# Fitting a minibinder to a PTS EIIA protein from Holdemania

This site poses a problem of mixed chemistry: a binder must cover leucine and methionine side chains while accommodating a neighbouring arginine and glutamine, across a helix and a loop. The target is a PTS EIIA type-4 domain-containing protein from Holdemania, and the binder is a 90-residue helical miniprotein. All structures and binding changes here are computed from modelled interfaces, not measured.

Target sequence: MITKLSIMALKRTNGKRNNVKYLIASHGEYAAGLASAVRRLAGENPDVTALCAYTDEVPLETHMQKIMAGHEAETWIIMTDLLGGSVNQYMMRSLLKPNCHLLTGVNLELILNVLKLEETDDLAADLQRCVSEAQNRICYVNSIIQKKGSES

Starting binder: SKIEKLRELGERYAKMMREEGYDEAAEKFESAVEKMAEALESEDGDEETIIRNAAIAFTYMSDFYLRNKNEPIKELFDRFIKLAAELLSQ

Predicted complex (target, then binder):
């Protein structure tokens, strides 16, 4: 029963997920590594684009133009490596567009949380929740048992 | 005018930055805001100059907010983004 409902939700979400684009952008090949890990873990081929900045002589702007061509009006979830780094600074322009959502400090936990999102009435609230949950999974495991309540 | 409102919001945000000791960041942020405003007012100002300086401004605002999380800072940031987007959609 639960599997049947999950399959039906995925079929409806597939139509809406086809309208959602995912971009991972990084200094160097970190984005490609994350995309590779996602593909192995998901068992499917999710539509996640990796932009590996400064790995060639092509300007970041030119890479973005190619990636977004024909999809400018779709919902974009953009995930960058470092807040305030040059990749993130470039992507801050996306804040001018209501169809773009910018996340930073991306890791595998965060991207997996984001990819699992279903159709939502409040994508911004859902993305904030994805971030909070991923942050909680960055931890010093040795101290978890000893320091309950002090980790807030 | 909306452009003068943009400057006003920028000045208020930079003041908050300086109150927390971020004088150099505030100066760079104000420079980006002024370059935006000048390009918006100029007949020969181009859209890319406006967008580039908005991205610079947003970067300094985001970093400051993350380091000094409080509602007055968030409110000004949200208002600044909305106003910048309105000015570019005209």
């Amino acid at each position: 029963m639960i599997t049947k409902l999950s399959i039906m939700a995925l079929k409806r979400t597939n139509g809406k997920r086809n309208n959602v684009k995912y971009l991972i952008a990084s200094h160097g090949e970190y984005a490609a590594g994350l995309a590779s890990a996602v593909r192995r873990l998901a068992g499917e081929n999710p539509d996640v684009t990796a932009l590996c900045a400064y790995t060639d002589e092509v300007p970041l702007e030119t890479h973005m133009q190619k990636i977004m061509a024909g999809h400018e009006a779709e919902t974009w979830i953009i995930m960058t490596d470092l807040l305030g780094g040059s990749v993130n600074q470039y992507m801050m322009r996306s804040l001018l567009k209501p169809n773009c959502h910018l996340l930073t400090g991306v890791n595998l936990e965060l991207i997996l949380n984001v990819l699992k999102l279903e159709e939502t009435d409040d994508l911004a609230a859902d993305l904030q929740r994805c971030v909070s949950e991923a942050q909680n999974r960055i931890c010093y495991v040795n101290s978890i048992i000893q320091k309950k309540g002090s980790e807030s | 005018s909306k452009i003068e409102k943009l400057r006003e919001l920028g000045e208020r945000y930079a003041k908050m930055m300086r109150e927390e000791g971020y004088d150099e960041a505030a100066e760079k942020f104000e420079s980006a805001v002024e370059k935006m405003a000048e390009a918006l007012e100029s007949e020969d100002g181009d859209e890319e100059t406006i967008i580039r300086n908005a991205a610079i401004a947003f970067t300094y605002m985001s970093d400051f907010y993350l380091r000094n999380k409080n509602e007055p800072i968030k409110e000004l940031f949200d208002r600044f983004i909305k106003l910048a987007a309105e000015l570019l959609s005209q």

The target presents Q89, Y90, M92, R93, L95 and L96 in a helical stretch, and L83 and G84 in a loop. The binder faces them with helices 3 and 4. Below, residues belong to the binder unless labelled as the target's. Each candidate is made from, and compared with, the reference: the best design so far.

## D63->V

D63->V is predicted to improve binding. The helix 3 aspartate only grazes target L83, while valine grazes both target L83 and G84. The contacts remain light, so the benefit may come from removing a charge beside a nonpolar loop. This candidate becomes the reference.

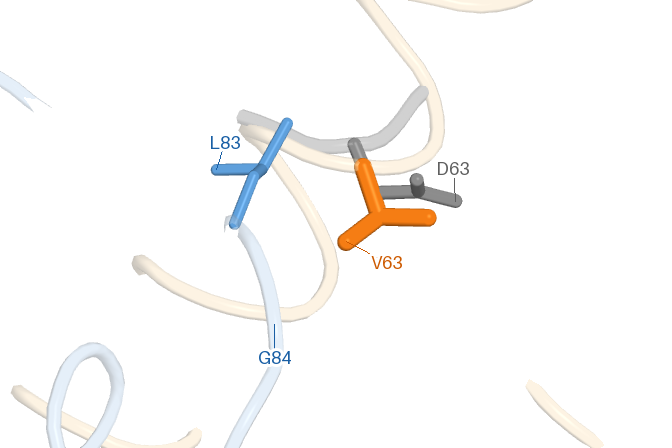
D63->V beside target L83 and G84, with the old side chain gray, the new one orange and target residues blue. In every panel, a dashed line is a polar contact in that particular model; a bond that most other predictions lack is treated as absent in the text.

## I56->V/F58->D/S62->L/A84->M

These substitutions bring a large predicted loss, with no reliable binding pose. In the reference, F58 covers target M92, L95 and L96, whereas I56, S62 and A84 make only glancing contacts. Putting a carboxylate against that hydrophobic patch is the likeliest cause, although it is not tested alone.

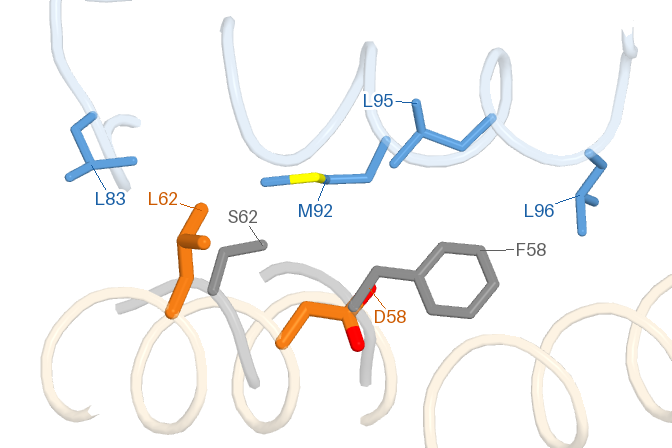
F58->D and S62->L with target L83, M92, L95 and L96.

## T59->I/V63->D/L66->Q/I81->L

This candidate is predicted to bind far worse, and its placement is uncertain. In the reference, T59 rests against target G84 and Q89, L66 against target L83, and I81 against target L95. Aspartate and glutamine make the surface facing target L83 more polar, which may hurt, but the reshaping at 59 and 81 could also contribute.

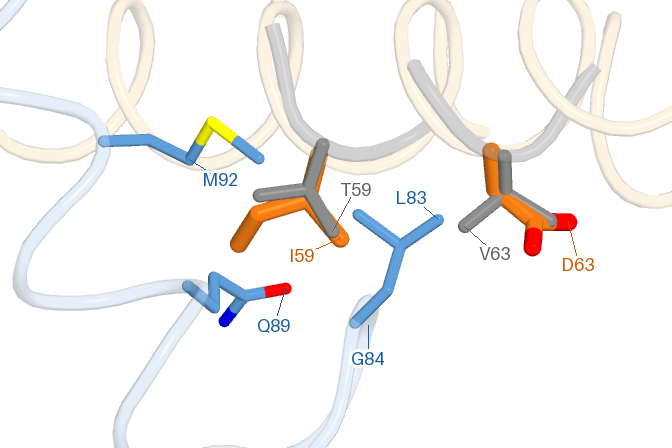
T59->I and V63->D, laid onto the reference pose, with target L83, G84, Q89 and M92.

## A55->V/I81->V/L88->V

Predicted affinity falls sharply. Each valine keeps its predecessor's partners: target M92 and R93 for position 55, target L95 for 81, and target L96 for 88. A54 gains contact with target L96, but E48 loses its salt bridge to target R93 and T59 leaves target G84. Extra bulk at 55 may be shifting helix 3.

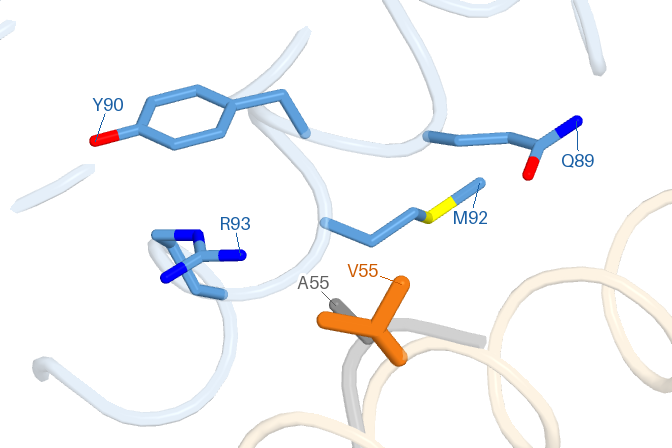
A55->V with target Q89, Y90, M92 and R93.

## I51->Q/F58->Y/T59->N

The combination is predicted to be severely damaging, and no dependable complex emerges. Glutamine replaces an isoleucine lying against target R93 and L96, tyrosine adds a hydroxyl at the hydrophobic patch, and asparagine replaces the threonine beside target G84 and Q89. The cost of burying new polar groups is a plausible explanation.

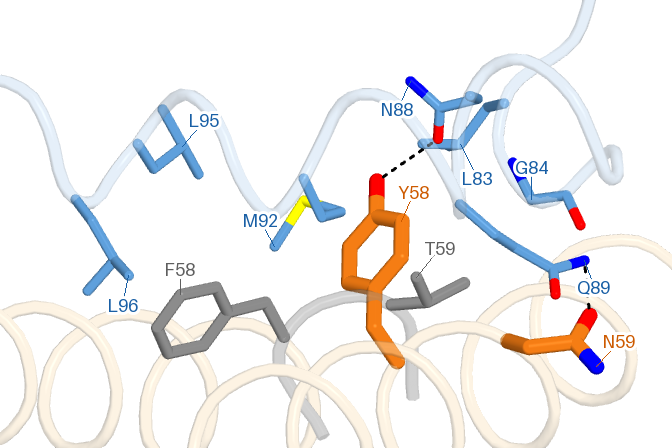
F58->Y and T59->N with target L83, G84, Q89, M92, L95 and L96.

## L66->M

L66->M alone gives a large predicted loss and leaves the pose unresolved. Leucine sits against target L83, and methionine is also nonpolar, but longer, unbranched and more flexible. Shape may therefore matter here, though the contacts do not explain so large an effect.

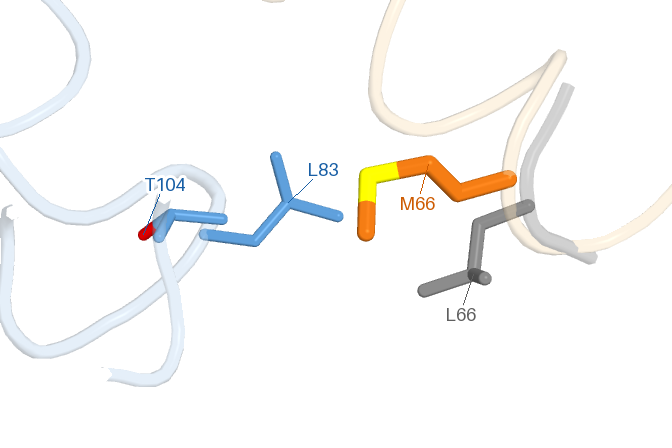
L66->M, laid onto the reference pose, with target L83 and T104.

## A55->S/I81->Y/A85->V

This set is predicted to impair binding. S55 and Y81 retain the old contacts and add hydrogen bonds to the backbone of target R93 and L95, respectively. V85, however, only brushes target L95 and L96, where alanine sat snugly against the latter. The new bonds apparently fail to repay the cost of burying hydroxyls or loosening the fit.

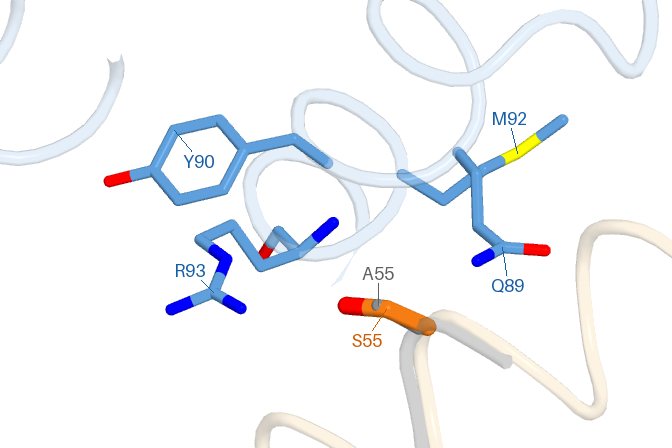
A55->S with target Q89, Y90, M92 and R93.

## E48->N/I51->V/R52->M/A55->H

Predicted binding is far worse, with no trustworthy pose. All four positions face target R93 in the reference. Asparagine removes the charge needed for the salt bridge, valine shortens I51, methionine replaces a lightly touching arginine, and histidine puts a ring where a methyl group fitted. Lost charge pairing and crowding are both possible causes.

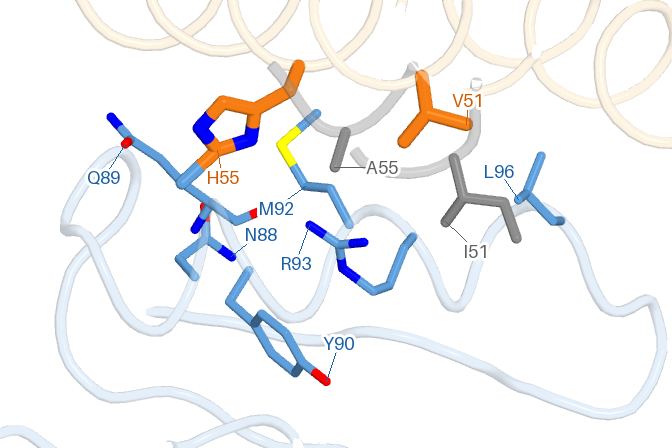
A55->H and I51->V with target Q89, M92, R93 and L96.

## R52->Q/F58->V/A85->K

A large predicted loss follows. Q52 still skims target R93 and K85 still meets target L96. V58, however, reaches only target M92, giving up the ring's contacts with target L95 and L96, and I81 also loses target L95. Valine seems too small to span this patch, and the lysine's charge may add a penalty.

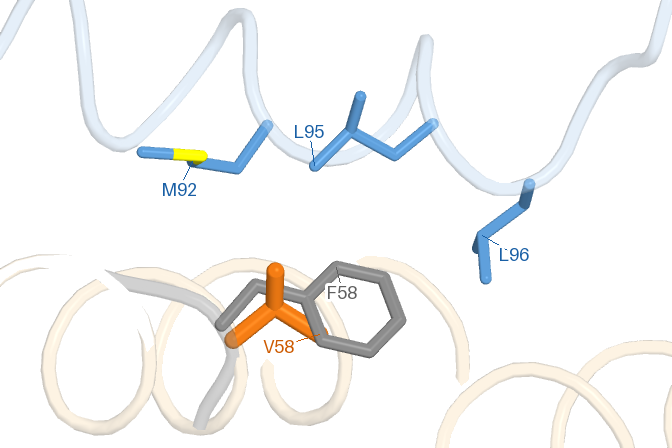
F58->V with target M92, L95 and L96.

## Y22->E/A39->T/K69->P

These substitutions are predicted to be advantageous. Positions 22 and 69 lie in loops and 39 in helix 2, and none touches the target consistently, before or after. Contacts therefore do not explain the result, though proline might stiffen its loop. All three pass into the new reference.

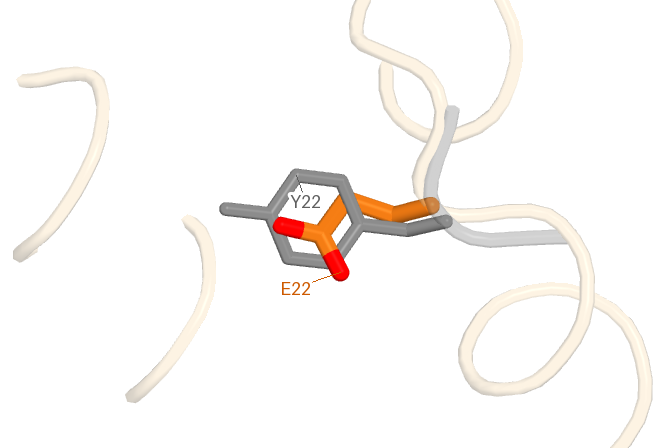
Y22->E, with no target residue close enough to be drawn.

## L66->V

L66->V is predicted to be tolerated, with essentially no change in binding. Valine meets target L83 just as leucine does. Together with the methionine result, this suggests that a compact, branched side chain suits the position. The reference keeps L66.

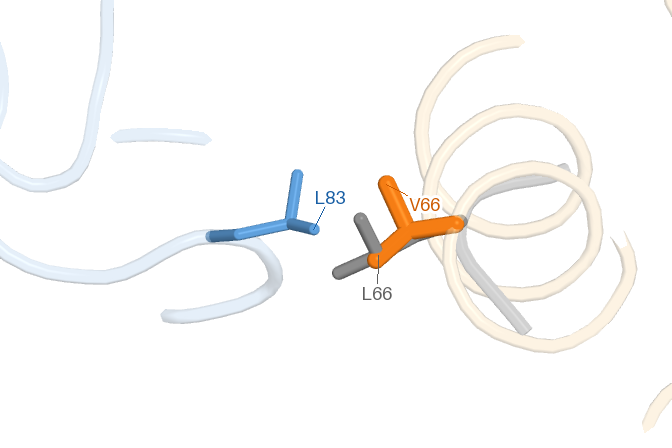
L66->V with target L83.

## S31->A/L66->V/E75->S/L88->V

The result is a predicted gain. V66 and V88 preserve the contacts with target L83 and L96, respectively, and A54 now meets target L96 too. Positions 31 and 75 have no lasting target contact in either form. A smaller residue at 88 may let target L96 settle closer to helix 3, but L88->V also appeared in an earlier predicted loss and cannot take sole credit. This candidate becomes the reference.

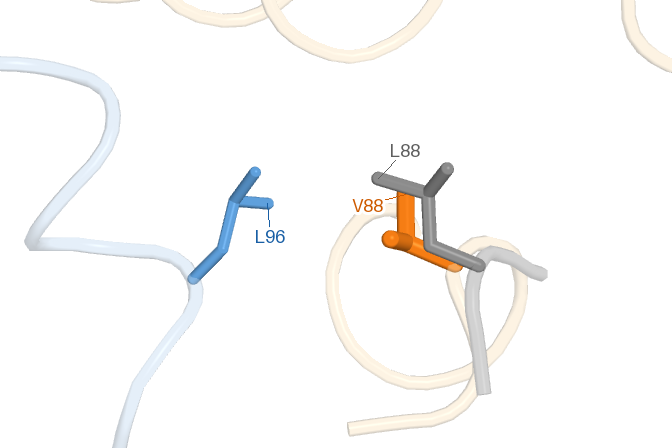
L88->V with target L96.

## E48->Q/A55->L/S62->V

Predicted affinity falls steeply. Q48 abandons the salt bridge to target R93. L55 keeps alanine's partners and V62 presses on target M92, yet I51 loses target R93 and L96, and A54 loses target L96. The pattern suggests that leucine wedges this end of helix 3 away while its charged anchor disappears.

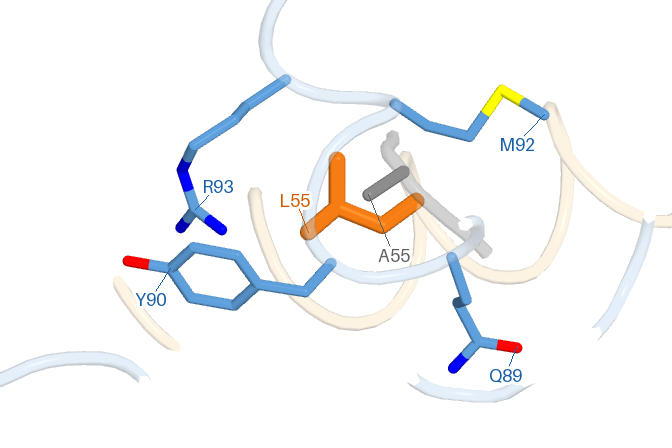
A55->L with target Q89, Y90, M92 and R93.

## D44->N/R52->E/S62->A/V63->D

This candidate is predicted to bind about as well as the reference, which stays unchanged. Loop position 44 remains clear of the target, E52 only grazes target R93 despite its reversed charge, and A62 keeps serine's light contacts. Aspartate at 63 loosens the contact valine now makes with target L83. Given the earlier predicted gain from D63->V, the other substitutions may be offsetting a cost.

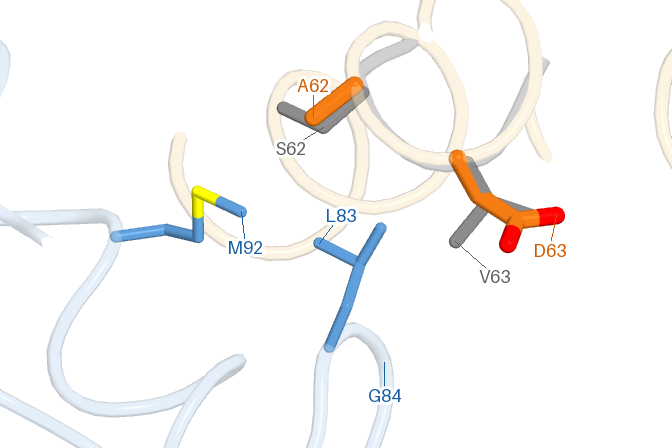
S62->A and V63->D with target L83, G84 and M92.

## I51->V/A54->S/F58->L/T59->L

Together these are predicted to impair binding severely. V51 loses target L96, while S54 brings a hydroxyl against it. L58 keeps phenylalanine's partners, and L59 adds target M92 to threonine's. The contacts explain the size of the loss poorly, but reaching the same residues need not mean fitting them as well.

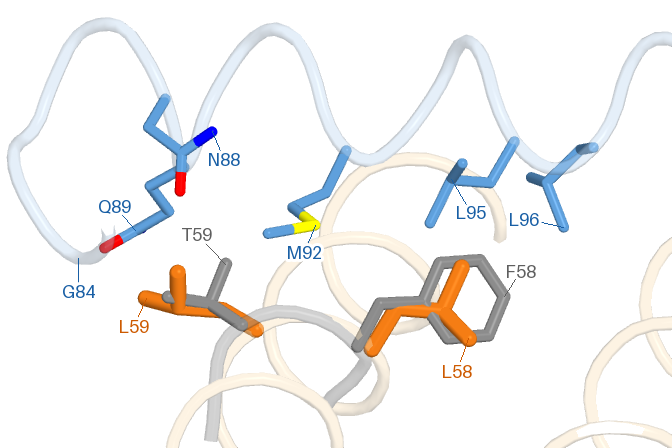
F58->L and T59->L with target G84, Q89, M92, L95 and L96.

## E48->Q/I51->V/R52->N/S62->N

This candidate is predicted to bind worse. Q48 trades the salt bridge for glancing contacts with target E61 and R93. V51 keeps isoleucine's partners, N52 gains a hydrogen bond to target R93, and N62 sits more firmly against target L83 and M92. A neutral hydrogen bond may be a poor replacement for the charge pair.

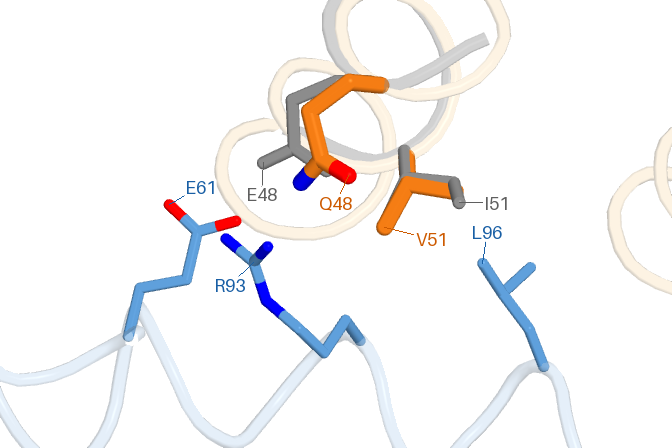
I51->V and E48->Q with target E61, R93 and L96.

## I51->E/F58->T/A84->R/A85->I

The predicted loss is large, and no credible pose is found. All four positions border target L96 in the reference. Charges at 51 and 84, a small polar residue at 58 and added bulk at 85 probably disrupt the nonpolar pocket that receives this leucine.

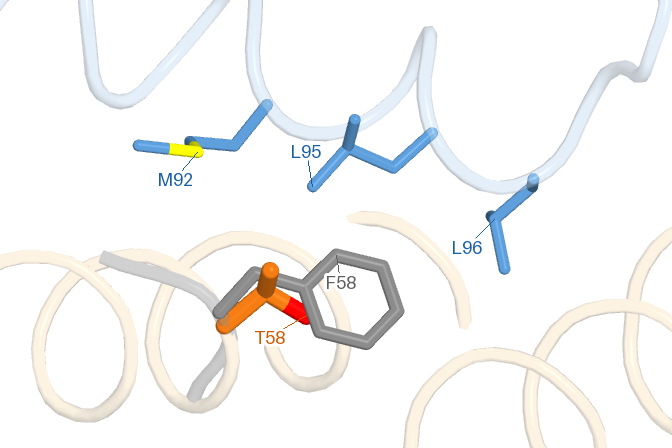
F58->T, laid onto the reference pose, with target M92, L95 and L96.

## The final design and what the target favors

The best design carries Y22->E/S31->A/A39->T/D63->V/L66->V/K69->P/E75->S/L88->V. It is predicted to bind far better than the start, with a confidently modelled interface.

Final binder: SKIEKLRELGERYAKMMREEGEDEAAEKFEAAVEKMAETLESEDGDEETIIRNAAIAFTYMSVFYVRNPNEPIKSLFDRFIKLAAELVSQ

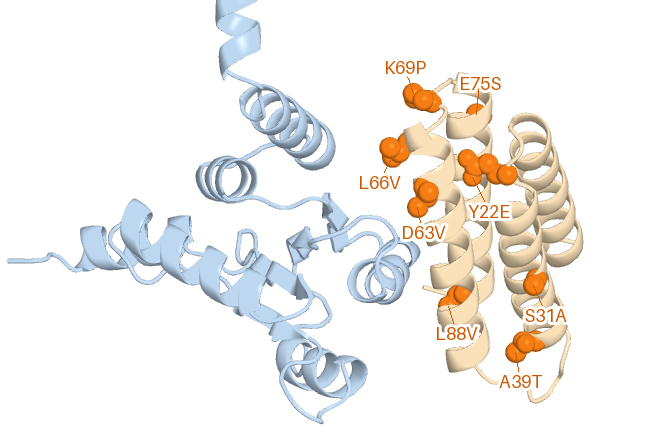
The final complex, with the target pale blue, the binder pale orange and side chains that differ from the start as orange spheres.

The predictions favor a closely fitted nonpolar surface with a charged anchor at its edge. F58 spans target M92, L95 and L96, while I51, A54, A85 and V88 surround target L96 and I81 meets target L95. Alanine at 55 leaves room for target M92 and R93, and glutamate at 48 pairs with that arginine. I56 and T59 meet target Q89, with T59 also reaching target G84. Beside target L83, the predictions favor valine at 63 and either valine or leucine at 66.

They disfavor methionine at 66 and every tested combination that replaces F58 or I51, enlarges A55 or A85, or neutralizes E48, although those combinations leave individual blame uncertain. Added hydrogen bonds do not rescue the candidates that gain them, so the predictions favor preserving the hydrophobic fit and the salt bridge first.